User: The target is a bacterial DUF2274 domain-containing protein.

Target sequence: MDVDETRPGEFRVTVSEGKSRSTHTVTVDPAYARRLGGDAVDAAALVRRSFEFLLEREPKESILGTFALPVIGRYFPEYEREIARRLGG

Starting antibody Fv, with heavy (HC) and light (LC) chains each numbered sequentially: VH: EVQLLESGGGLVQPGGSLRLSCAASGFEFYKYGMNWVRQAPGKGLEWVSSIFWSGDDTYYADSLKGRFTISRDNSKNTLYLQMNSLRAEDTAVYYCARARFFYINIWGQGTLVTVSS VL: QSVLTQPPSASGTPGQRVTISCTGTSSINLDGEDVSWYQQLPGTAPKLLIYGNNPSPSGVPNRFSGSKSGTSASLAISGLRSEDFADYYCGTLDLTLFTRVFGGGTRLEIK

Computed backbone of the complex, before any changes:
């Protein structure tokens, strides 16, 4: 999985599985990122951990093509708690 | 196994009210967004409403004009649709549906609502 | 109201390949939105068939596939069988409004 910041607060996530790949555009508000991971949070790492969380639960093809990061928590009640834990440990 | 079972359909007069229920089993209901989708006799599918896992985020088709209310009780694994000011065009089979992201992956069997004088 | 347009009917003979189109209107642009397909056998509830540009979800025969180009999406069915007689619907989610819309449906006849 590749996570590239294409412009400030916008990330391209590429997920490859054998010959198939999916591409996703994720936007991250800095205030939201700091709420989850603290003042020193790495937004690219937050996006990476978030896609690891999603891929444990969904195939890459089912994940939204374009979305803001907080949308994950609207679909998965455990998301924000789990991601904060994974960033801290 | 995952199941959705609708109930509460029946015959109702125009202007009346009806409450549909959907009993969910075989999965962790509180983790999923839920939808109502209807199908008038001989017609296509029409999305009615959706509700996110918390119960606080609700969305409705414009055609309902504020007459329907979606709700859920996560402690009872139950989805509801309160239908008020019913009209003949609301006659349809109403499906309970479980969604993830852009698609609906589980459908109930449906319950028939008939609005007729 | 946003509309997804599908041909009202399609037909084929056993073993043939058929495609069913789904086209957005000016009020819905499929470009940048994900599309799903549903099969409804006579007298039954719909079921999920395809999501996204995925050749086959788990439990769906790989002769069903989906594709999307521009404002149009297609469901392809190869190796047609008599059990494929059904209505097929496309659907999408508006990520800004979180509303859903379905196409009008396509009745597939197997001759």
């Amino acid at each position: 999985m590749d996570v590239d910041e294409t412009r400030p607060g916008e990330f391209r996530v590429t997920v490859s599985e054998g010959k198939s790949r999916s591409t996703h555009t994720v936007t991250v508000d800095p205030a939201y990122a700091r709420r989850l991971g603290g003042d020193a949070v790495d937004a690219a790492a937050l996006v990476r951990r978030s896609f690891e969380f999603l891929l444990e639960r969904e195939p890459k093809e089912s994940i939204l093509g374009t979305f803001a990061l907080p949308v994950i928590g609207r679909y998965f009640p455990e998301y924000e708690r789990e991601i904060a834990r994974r960033l801290g440990g | 196994e995952v199941q959705l079972l609708e109930s509460g359909g029946g015959l109702v007069q125009p202007g009346g009210s009806l409450r549909l229920s959907c009993a969910a089993s075989g999965f962790e209901f509180y983790k999923y967004g839920m939808n109502w989708v209807r199908q008038a006799p001989g017609k296509g599918l029409e999305w009615v409403s959706s509700i996110f896992w918390s119960g606080d985020d609700t969305y409705y088709a414009d055609s309902l004009k504020g007459r329907f209310t979606i709700s859920r009780d996560n402690s009872k694994n139950t989805l509801y649709l309160q239908m008020n000011s019913l009209r003949a065009e609301d006659t349809a089979v109403y499906y309970c549906a479980r969604a993830r992201f852009f698609y609906i992956n589980i459908w109930g069997q449906g319950t028939l609502v008939t609005v007729s004088s | 109201q946003s509309v997804l347009t599908q041909p009202p009917s399609a037909s084929g003979t056993p073993g043939q390949r058929v495609t069913i189109s789904c086209t957005g209107t000016s009020s819905i642009n499929l470009d940048g939105e994900d599309v799903s397909w549903y099969q409804q056998l006579p007298g039954t509830a719909p079921k999920l068939l395809i999501y996204g540009n995925n050749p086959s979800p788990s439990g769906v025969p790989n002769r069903f596939s989906g594709s999307k180009s521009g404002t149009s999406a297609s469901l392809a069915i190869s190796g047609l069988r008599s059990e494929d007689f059904a209505d097929y619907y496309c659907g999408t989610l508006d990520l800004t409004l979180f509303t859903r819309v379905f196409g009008g449906g396509t009745r597939l006849e197997i001759k």

Advisor: All structures and binding outcomes here are computed predictions, not measurements.

User: HC Phe101, in CDR-H3, lies against target Glu58, Ser62, Ile63, Leu64, Tyr75 and Phe76. Would the HC p.Phe101Ile mutant bind better or worse than the starting template?

Advisor: Worse, by prediction. Isoleucine keeps target Leu64, Tyr75 and Phe76 but loses Glu58, Ser62 and Ile63. HC Tyr103 gains a hydrogen bond to target Ser62. The smaller, branched side chain probably fits this largely hydrophobic patch less well than a flat ring.

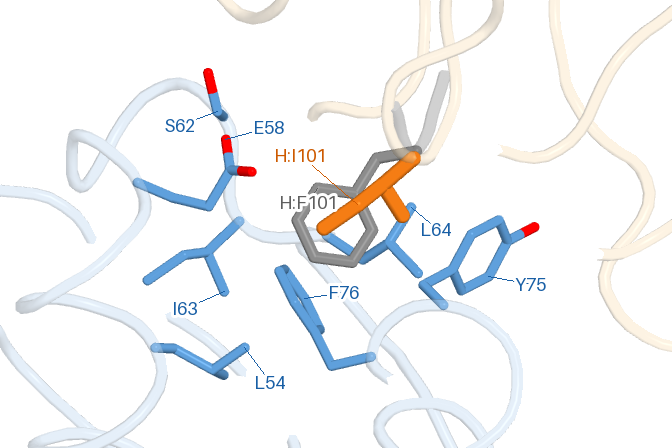
HC p.Phe101Ile, with the old side chain gray, the new one orange, and target residues including Ile63, Leu64 and Tyr75 blue. Each close-up shows one of several predicted models, with close polar atoms joined by dashes; some don't hold up in repeat predictions, and the text doesn't count them.

User: Does HC p.Phe101His, placing a different ring in that same patch, weaken binding?

Advisor: Yes, predicted binding is weaker. Histidine hydrogen-bonds to target Glu58 but loses Ser62 and Ile63. HC Arg100 stops packing against target Glu58, while HC Tyr103 bonds to target Ser62. The added polar contacts apparently cannot replace the phenyl ring's packing.

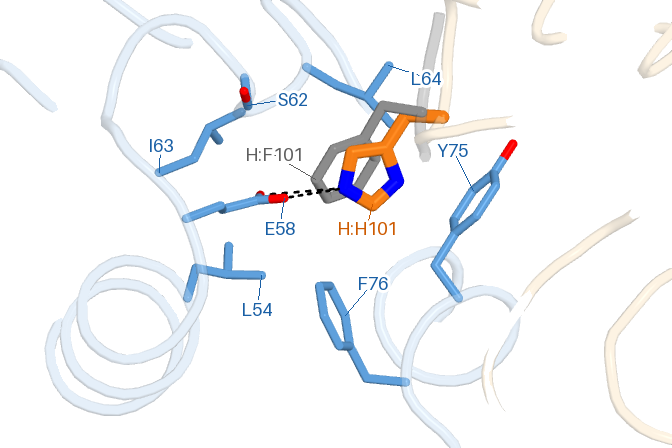
HC p.Phe101His among target residues including Glu58, Leu64, Tyr75 and Phe76.

User: HC Phe52, in CDR-H2, rests on target Arg74 and Tyr75. How does HC p.Phe52Lys alter the interaction?

Advisor: The predicted interaction is greatly diminished. The mutant cannot be placed reliably, so its contacts are unknown. Removing an aromatic surface and bringing a positive charge near target Arg74 could both hurt.

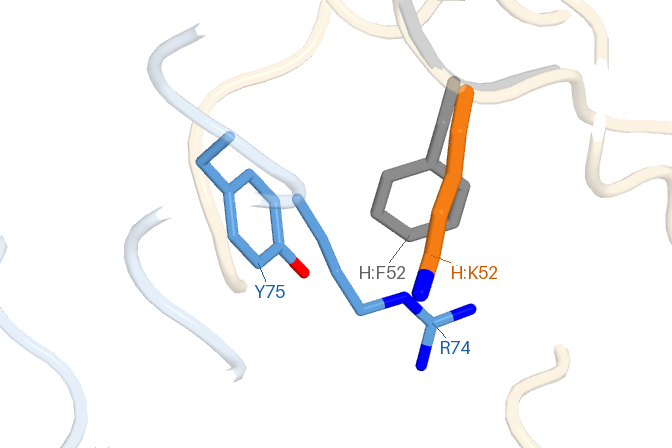
HC p.Phe52Lys laid onto the template's pose, beside target Arg74 and Tyr75.

User: HC p.Phe101Arg/LC p.Asn54Arg changes the ring beside target Leu64 and Tyr75, plus a CDR-L2 residue touching target Glu61. Better or worse than the template?

Advisor: Far worse in the prediction, with no dependable bound arrangement. Burying a charge in the hydrophobic patch is a plausible cost, but the mutations' effects cannot be separated.

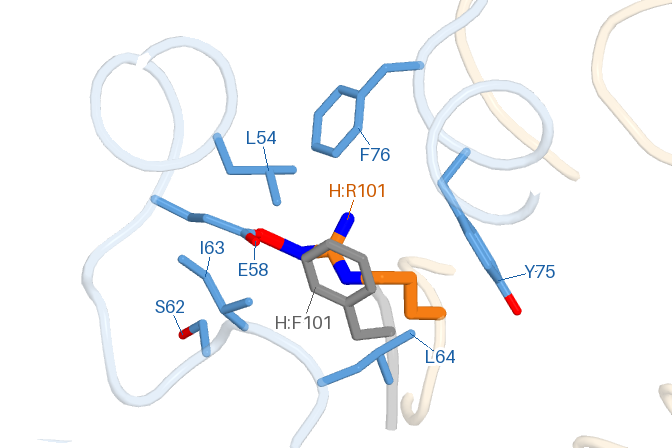
HC p.Phe101Arg with target residues including Glu58, Ile63, Leu64 and Phe76.

User: HC Trp53, in CDR-H2, hydrogen-bonds to the backbone of target Gly73 and Arg74 and leans on Arg74, Tyr75 and Pro77. Does HC p.Trp53Ile make a weaker binder?

Advisor: Yes, it is expected to be weaker. Isoleucine retains the packing partners, but its side chain cannot form hydrogen bonds. Their loss may matter in this template, though that does not make them indispensable.

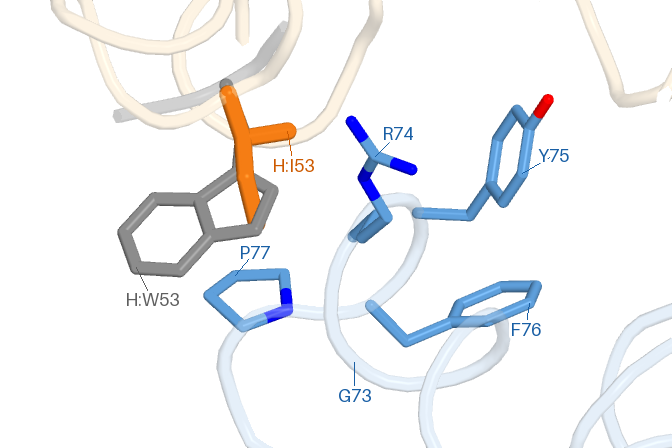
HC p.Trp53Ile beside the target stretch from Gly73 to Pro77.

User: HC Arg100, in CDR-H3, forms a salt bridge with target Glu58 and packs against it and Phe76. What does HC p.Arg100Trp do to the interaction?

Advisor: It sharply diminishes the modelled interaction, leaving no trustworthy pose. Tryptophan cannot pair its charge with target Glu58 as arginine does, being neutral, and its rigid bulk may also be hard to accommodate.

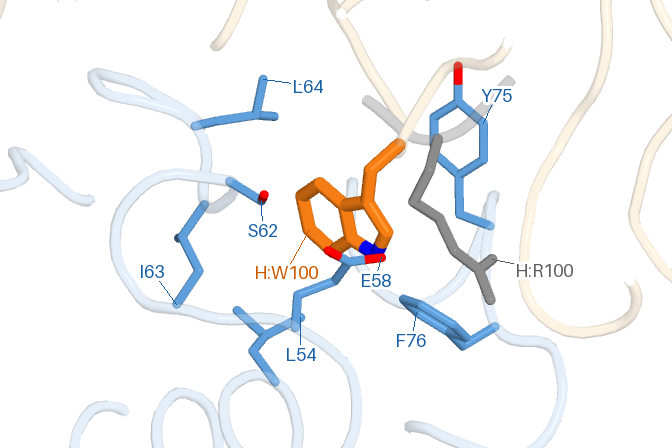
HC p.Arg100Trp with target residues including Glu58, Tyr75 and Phe76.

User: Would HC p.Trp53Tyr, replacing the indole that bonds to the target backbone at Gly73 and Arg74, bind better or worse?

Advisor: Worse than the template, as computed. Tyrosine keeps only the contact with target Pro77. Aromatic character alone seems insufficient to reproduce tryptophan's fit.

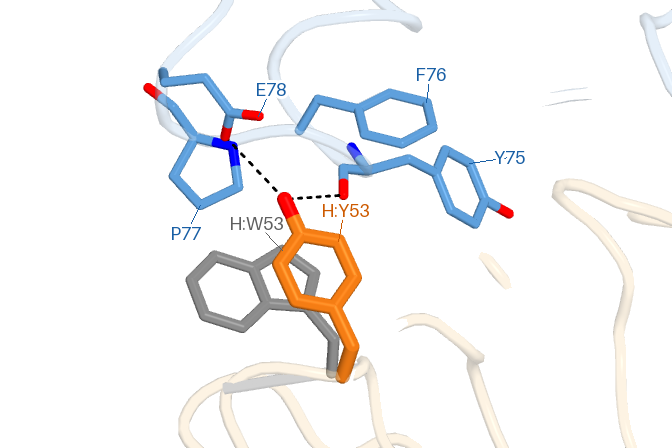
HC p.Trp53Tyr near target Tyr75, Phe76, Pro77 and Glu78, with the template laid onto the mutant's pose.

User: Does HC p.Phe101Val, at the ring spanning target Glu58, Ser62 to Leu64, Tyr75 and Phe76, weaken binding?

Advisor: Yes, the prediction is weaker binding. Valine reaches only target Leu64 and Tyr75, probably being too short to fill the site. Elsewhere, HC Tyr30 loses target Pro77 and HC Trp53 stops packing against target Arg74, while HC Tyr103 bonds to target Ser62 and LC Asp34 meets target Leu64.

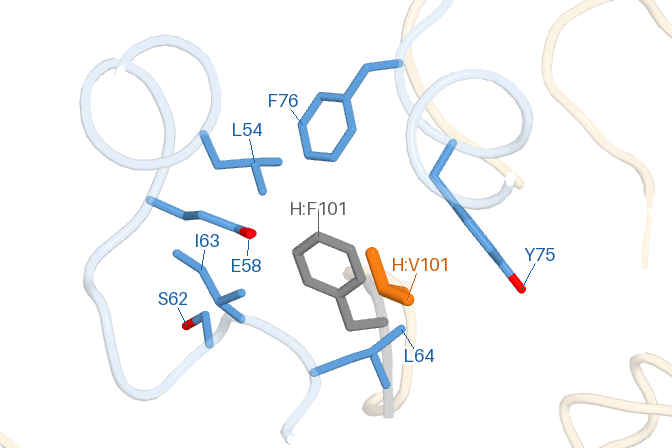
HC p.Phe101Val with target residues including Ile63, Leu64, Tyr75 and Phe76.

User: HC Phe102, in CDR-H3, touches target Ser62 and Leu64, and LC Asn54 touches target Glu61. How does HC p.Phe102Tyr/LC p.Asn54Ala alter the interaction?

Advisor: The predicted interaction is enhanced, and this mutant becomes the template. Both new residues keep the same partners, while LC Phe98 shifts from target Arg74 to Tyr75. A hydroxyl may suit the polar surroundings of target Ser62, but the contacts do not clearly explain the gain, and neither mutation can take sole credit.

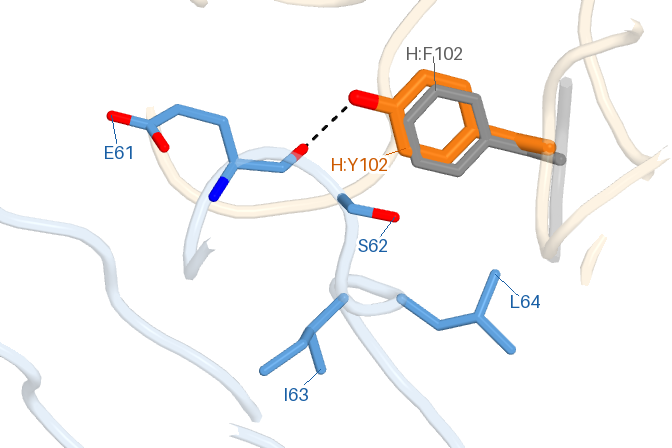
HC p.Phe102Tyr beside target Glu61, Ser62, Ile63 and Leu64.

User: In this template, HC Tyr103 of CDR-H3 sits against target Ser62. Would HC p.Tyr103Ile bind better or worse?

Advisor: Better, according to the prediction, so the mutation joins the template. Isoleucine also sits against target Ser62, leaving the gain unexplained by contacts. A more compact side chain might let the loop settle more comfortably.

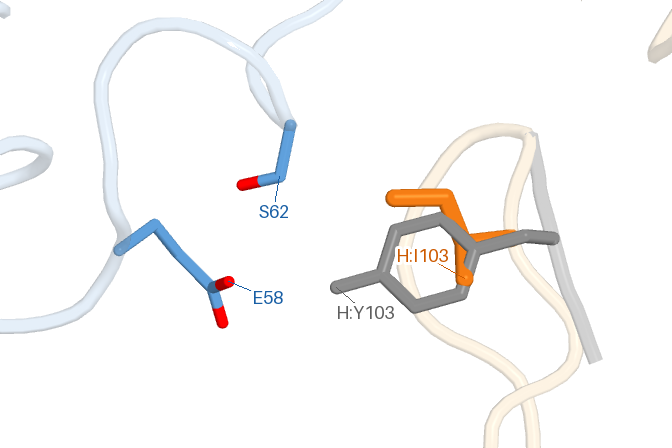
HC p.Tyr103Ile with target Glu58 and Ser62.

User: HC Tyr30, in CDR-H1, touches target Pro77, as does HC Trp53 alongside its backbone bonds. Does HC p.Tyr30Ser/HC p.Trp53Val weaken binding?

Advisor: No, predicted binding is about unchanged, and the template stays. Serine makes no lasting contact, valine keeps only target Pro77, and HC Tyr59 gains packing against target Arg74. That gain might compensate, but the contacts do not fully explain the tolerance. In this combination, the tryptophan's hydrogen bonds appear dispensable.

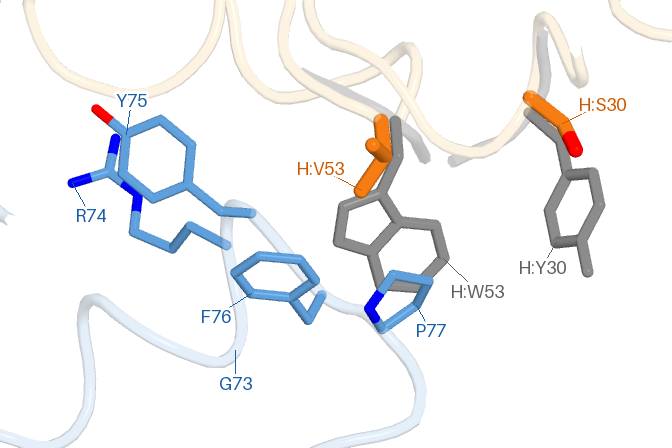
HC p.Tyr30Ser/HC p.Trp53Val along target Gly73 to Pro77.

User: How does HC p.Trp53Gln alone, replacing the ring that lies along target Arg74, Tyr75 and Pro77, affect the interaction?

Advisor: The computed interaction is diminished. Glutamine hydrogen-bonds to the backbone of target Tyr75 but loses the original bonds and packing. A flexible polar side chain probably covers the surface around target Pro77 poorly.

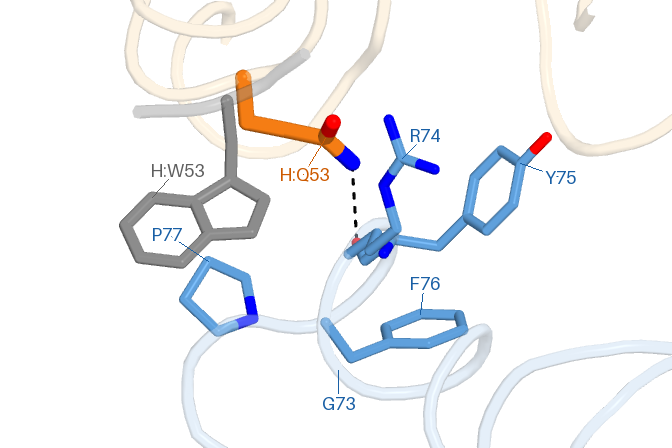
HC p.Trp53Gln with target Gly73, Arg74, Tyr75, Phe76 and Pro77.

User: HC Phe101 now contacts target Ser62, Ile63, Leu64, Tyr75 and Phe76, and LC Phe98, in CDR-L3, contacts target Val71. Is HC p.Phe101Tyr/LC p.Phe98Tyr better or worse than the template?

Advisor: It is predicted to be worse. HC Tyr101 bonds to and packs against target Glu58 but loses Ile63 and Phe76, while LC Tyr98 moves to target Arg74 and Tyr75. Packing also disappears between HC Trp53 and target Arg74 and between HC Arg100 and target Glu58, as does HC Tyr102's bond to the target Glu61 backbone. A hydroxyl may pull the HC ring out of its hydrophobic seat, though either mutation could be responsible.

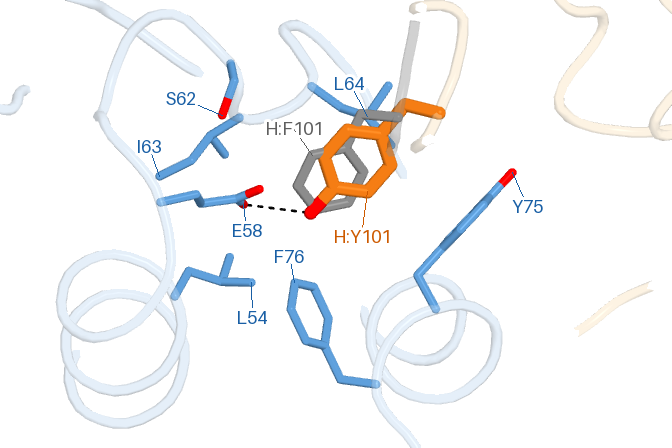
HC p.Phe101Tyr with target residues including Glu58, Ile63, Tyr75 and Phe76.

User: HC Gly33, in CDR-H1, has no consistent contact with the target. Does HC p.Gly33Pro make a weaker binder?

Advisor: Yes, weaker as modelled. Proline reaches target Tyr75, but HC Trp53 loses its packing on that residue and HC Arg100 loses its bond to that residue's backbone. The rigid ring may crowd its neighbours or reshape the loop.

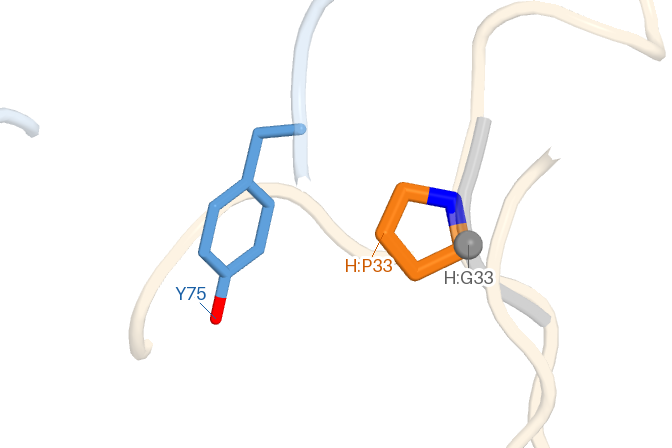
HC p.Gly33Pro beside target Tyr75.

User: LC Leu93, in CDR-L3, only grazes target Leu64 and Tyr75. How does LC p.Leu93Ile alter the interaction?

Advisor: It leaves the predicted interaction essentially unaltered, and the template keeps leucine. Isoleucine brushes the same residues, so a similar hydrophobic side chain probably matters little at such a marginal contact.

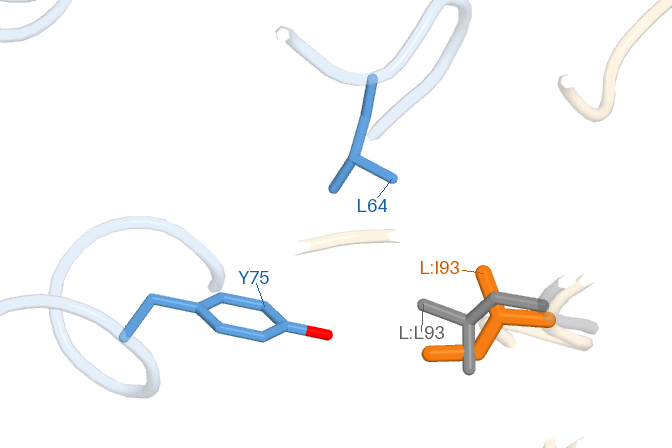
LC p.Leu93Ile with target Leu64 and Tyr75.

User: HC p.Trp53Arg/LC p.Asn53Lys replaces the tryptophan bonded to target Gly73 and Arg74, and a CDR-L2 asparagine just reaching target Glu61. Better or worse?

Advisor: Predicted binding is far worse. HC Arg53 forms a salt bridge with target Glu78, bonds to the Tyr75 backbone and touches Pro77, while LC Lys53 finds no stable partner. HC Arg100 loses its packing against target Glu58 and Phe76 and trades its backbone bond from Tyr75 to Arg57. LC Asp34 gains a bond to the target Gly65 backbone. The disturbance around HC Arg100 may outweigh the new contacts, but neither mutation can be blamed alone.

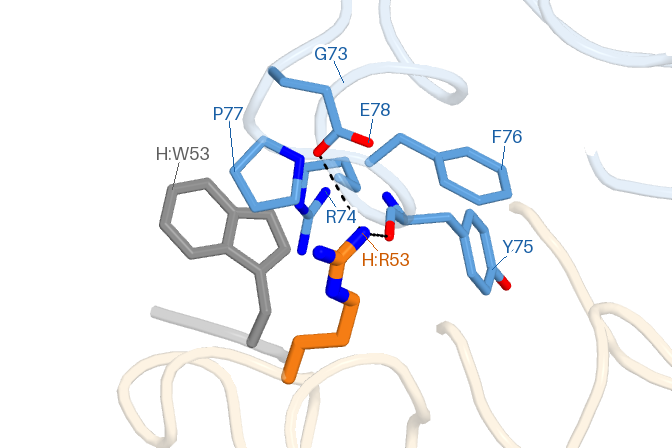
HC p.Trp53Arg along target Gly73 to Glu78.

User: HC Tyr102 bonds to the backbone of target Glu61 and rests on Ser62, while LC Asp34, in CDR-L1, skims target Glu61. Does HC p.Tyr102Trp/LC p.Asp34Thr weaken binding?

Advisor: Yes, it is expected to be much weaker. Tryptophan bonds to the target Ser62 backbone instead and lies against Leu64, which threonine lightly touches. HC Arg100 loses its bond to target Tyr75 and its packing against Phe76. The larger ring may displace CDR-H3, although the LC mutation could contribute.

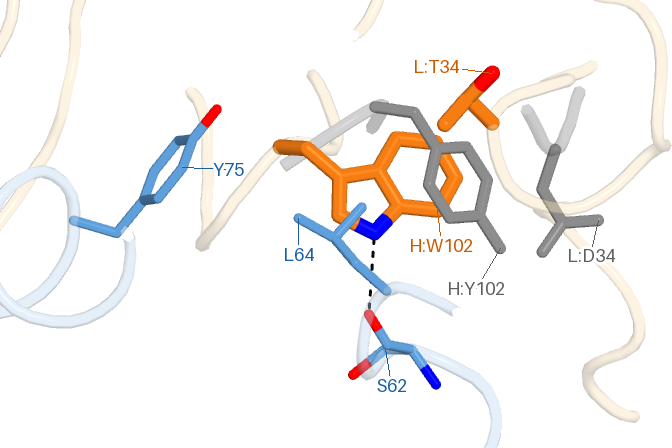
HC p.Tyr102Trp/LC p.Asp34Thr near target Ser62, Leu64 and Tyr75, with the template laid onto the mutant's pose.

User: Which design is best overall?

Advisor: The template carrying HC p.Phe102Tyr/HC p.Tyr103Ile/LC p.Asn54Ala. It is predicted to bind far better than the start, with a confidently modelled interface.

Its sequence: VH: EVQLLESGGGLVQPGGSLRLSCAASGFEFYKYGMNWVRQAPGKGLEWVSSIFWSGDDTYYADSLKGRFTISRDNSKNTLYLQMNSLRAEDTAVYYCARARFYIINIWGQGTLVTVSS VL: QSVLTQPPSASGTPGQRVTISCTGTSSINLDGEDVSWYQQLPGTAPKLLIYGNAPSPSGVPNRFSGSKSGTSASLAISGLRSEDFADYYCGTLDLTLFTRVFGGGTRLEIK

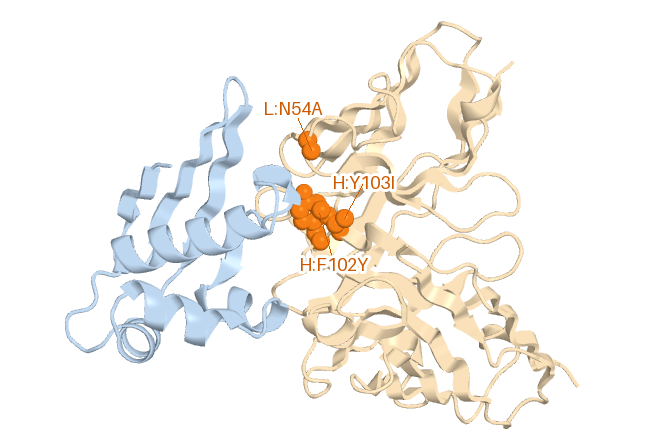
The final complex, with the target pale blue, the binder pale orange and side chains differing from the start as orange spheres.

User: What does this target want from a binder?

Advisor: The predictions favor an aromatic core bordered by polar contacts. Phenylalanine suits HC 101, against target Ile63, Leu64, Tyr75 and Phe76. They also favor phenylalanine at HC 52 and arginine at HC 100, paired with target Glu58, though each faces only one alternative. HC Asp57 and HC Tyr59 hold target Arg74 through a salt bridge and a hydrogen bond, but remain untested. Tryptophan is the safest choice at HC 53, although valine is tolerated together with HC Ser30.

The predicted gains lie near target Glu61 and Ser62: tyrosine at HC 102 together with alanine at LC 54, and isoleucine at HC 103.

The predictions argue against smaller or more polar residues at HC 101, lysine at HC 52, tryptophan at HC 100 and proline at HC 33. Arginine at HC 53 or HC 101 and tryptophan at HC 102 also look unfavorable, though only seen in paired mutations. Overall, they favor preserving the packing around target Tyr75 and Phe76 over adding a hydrogen bond or salt bridge that disturbs it.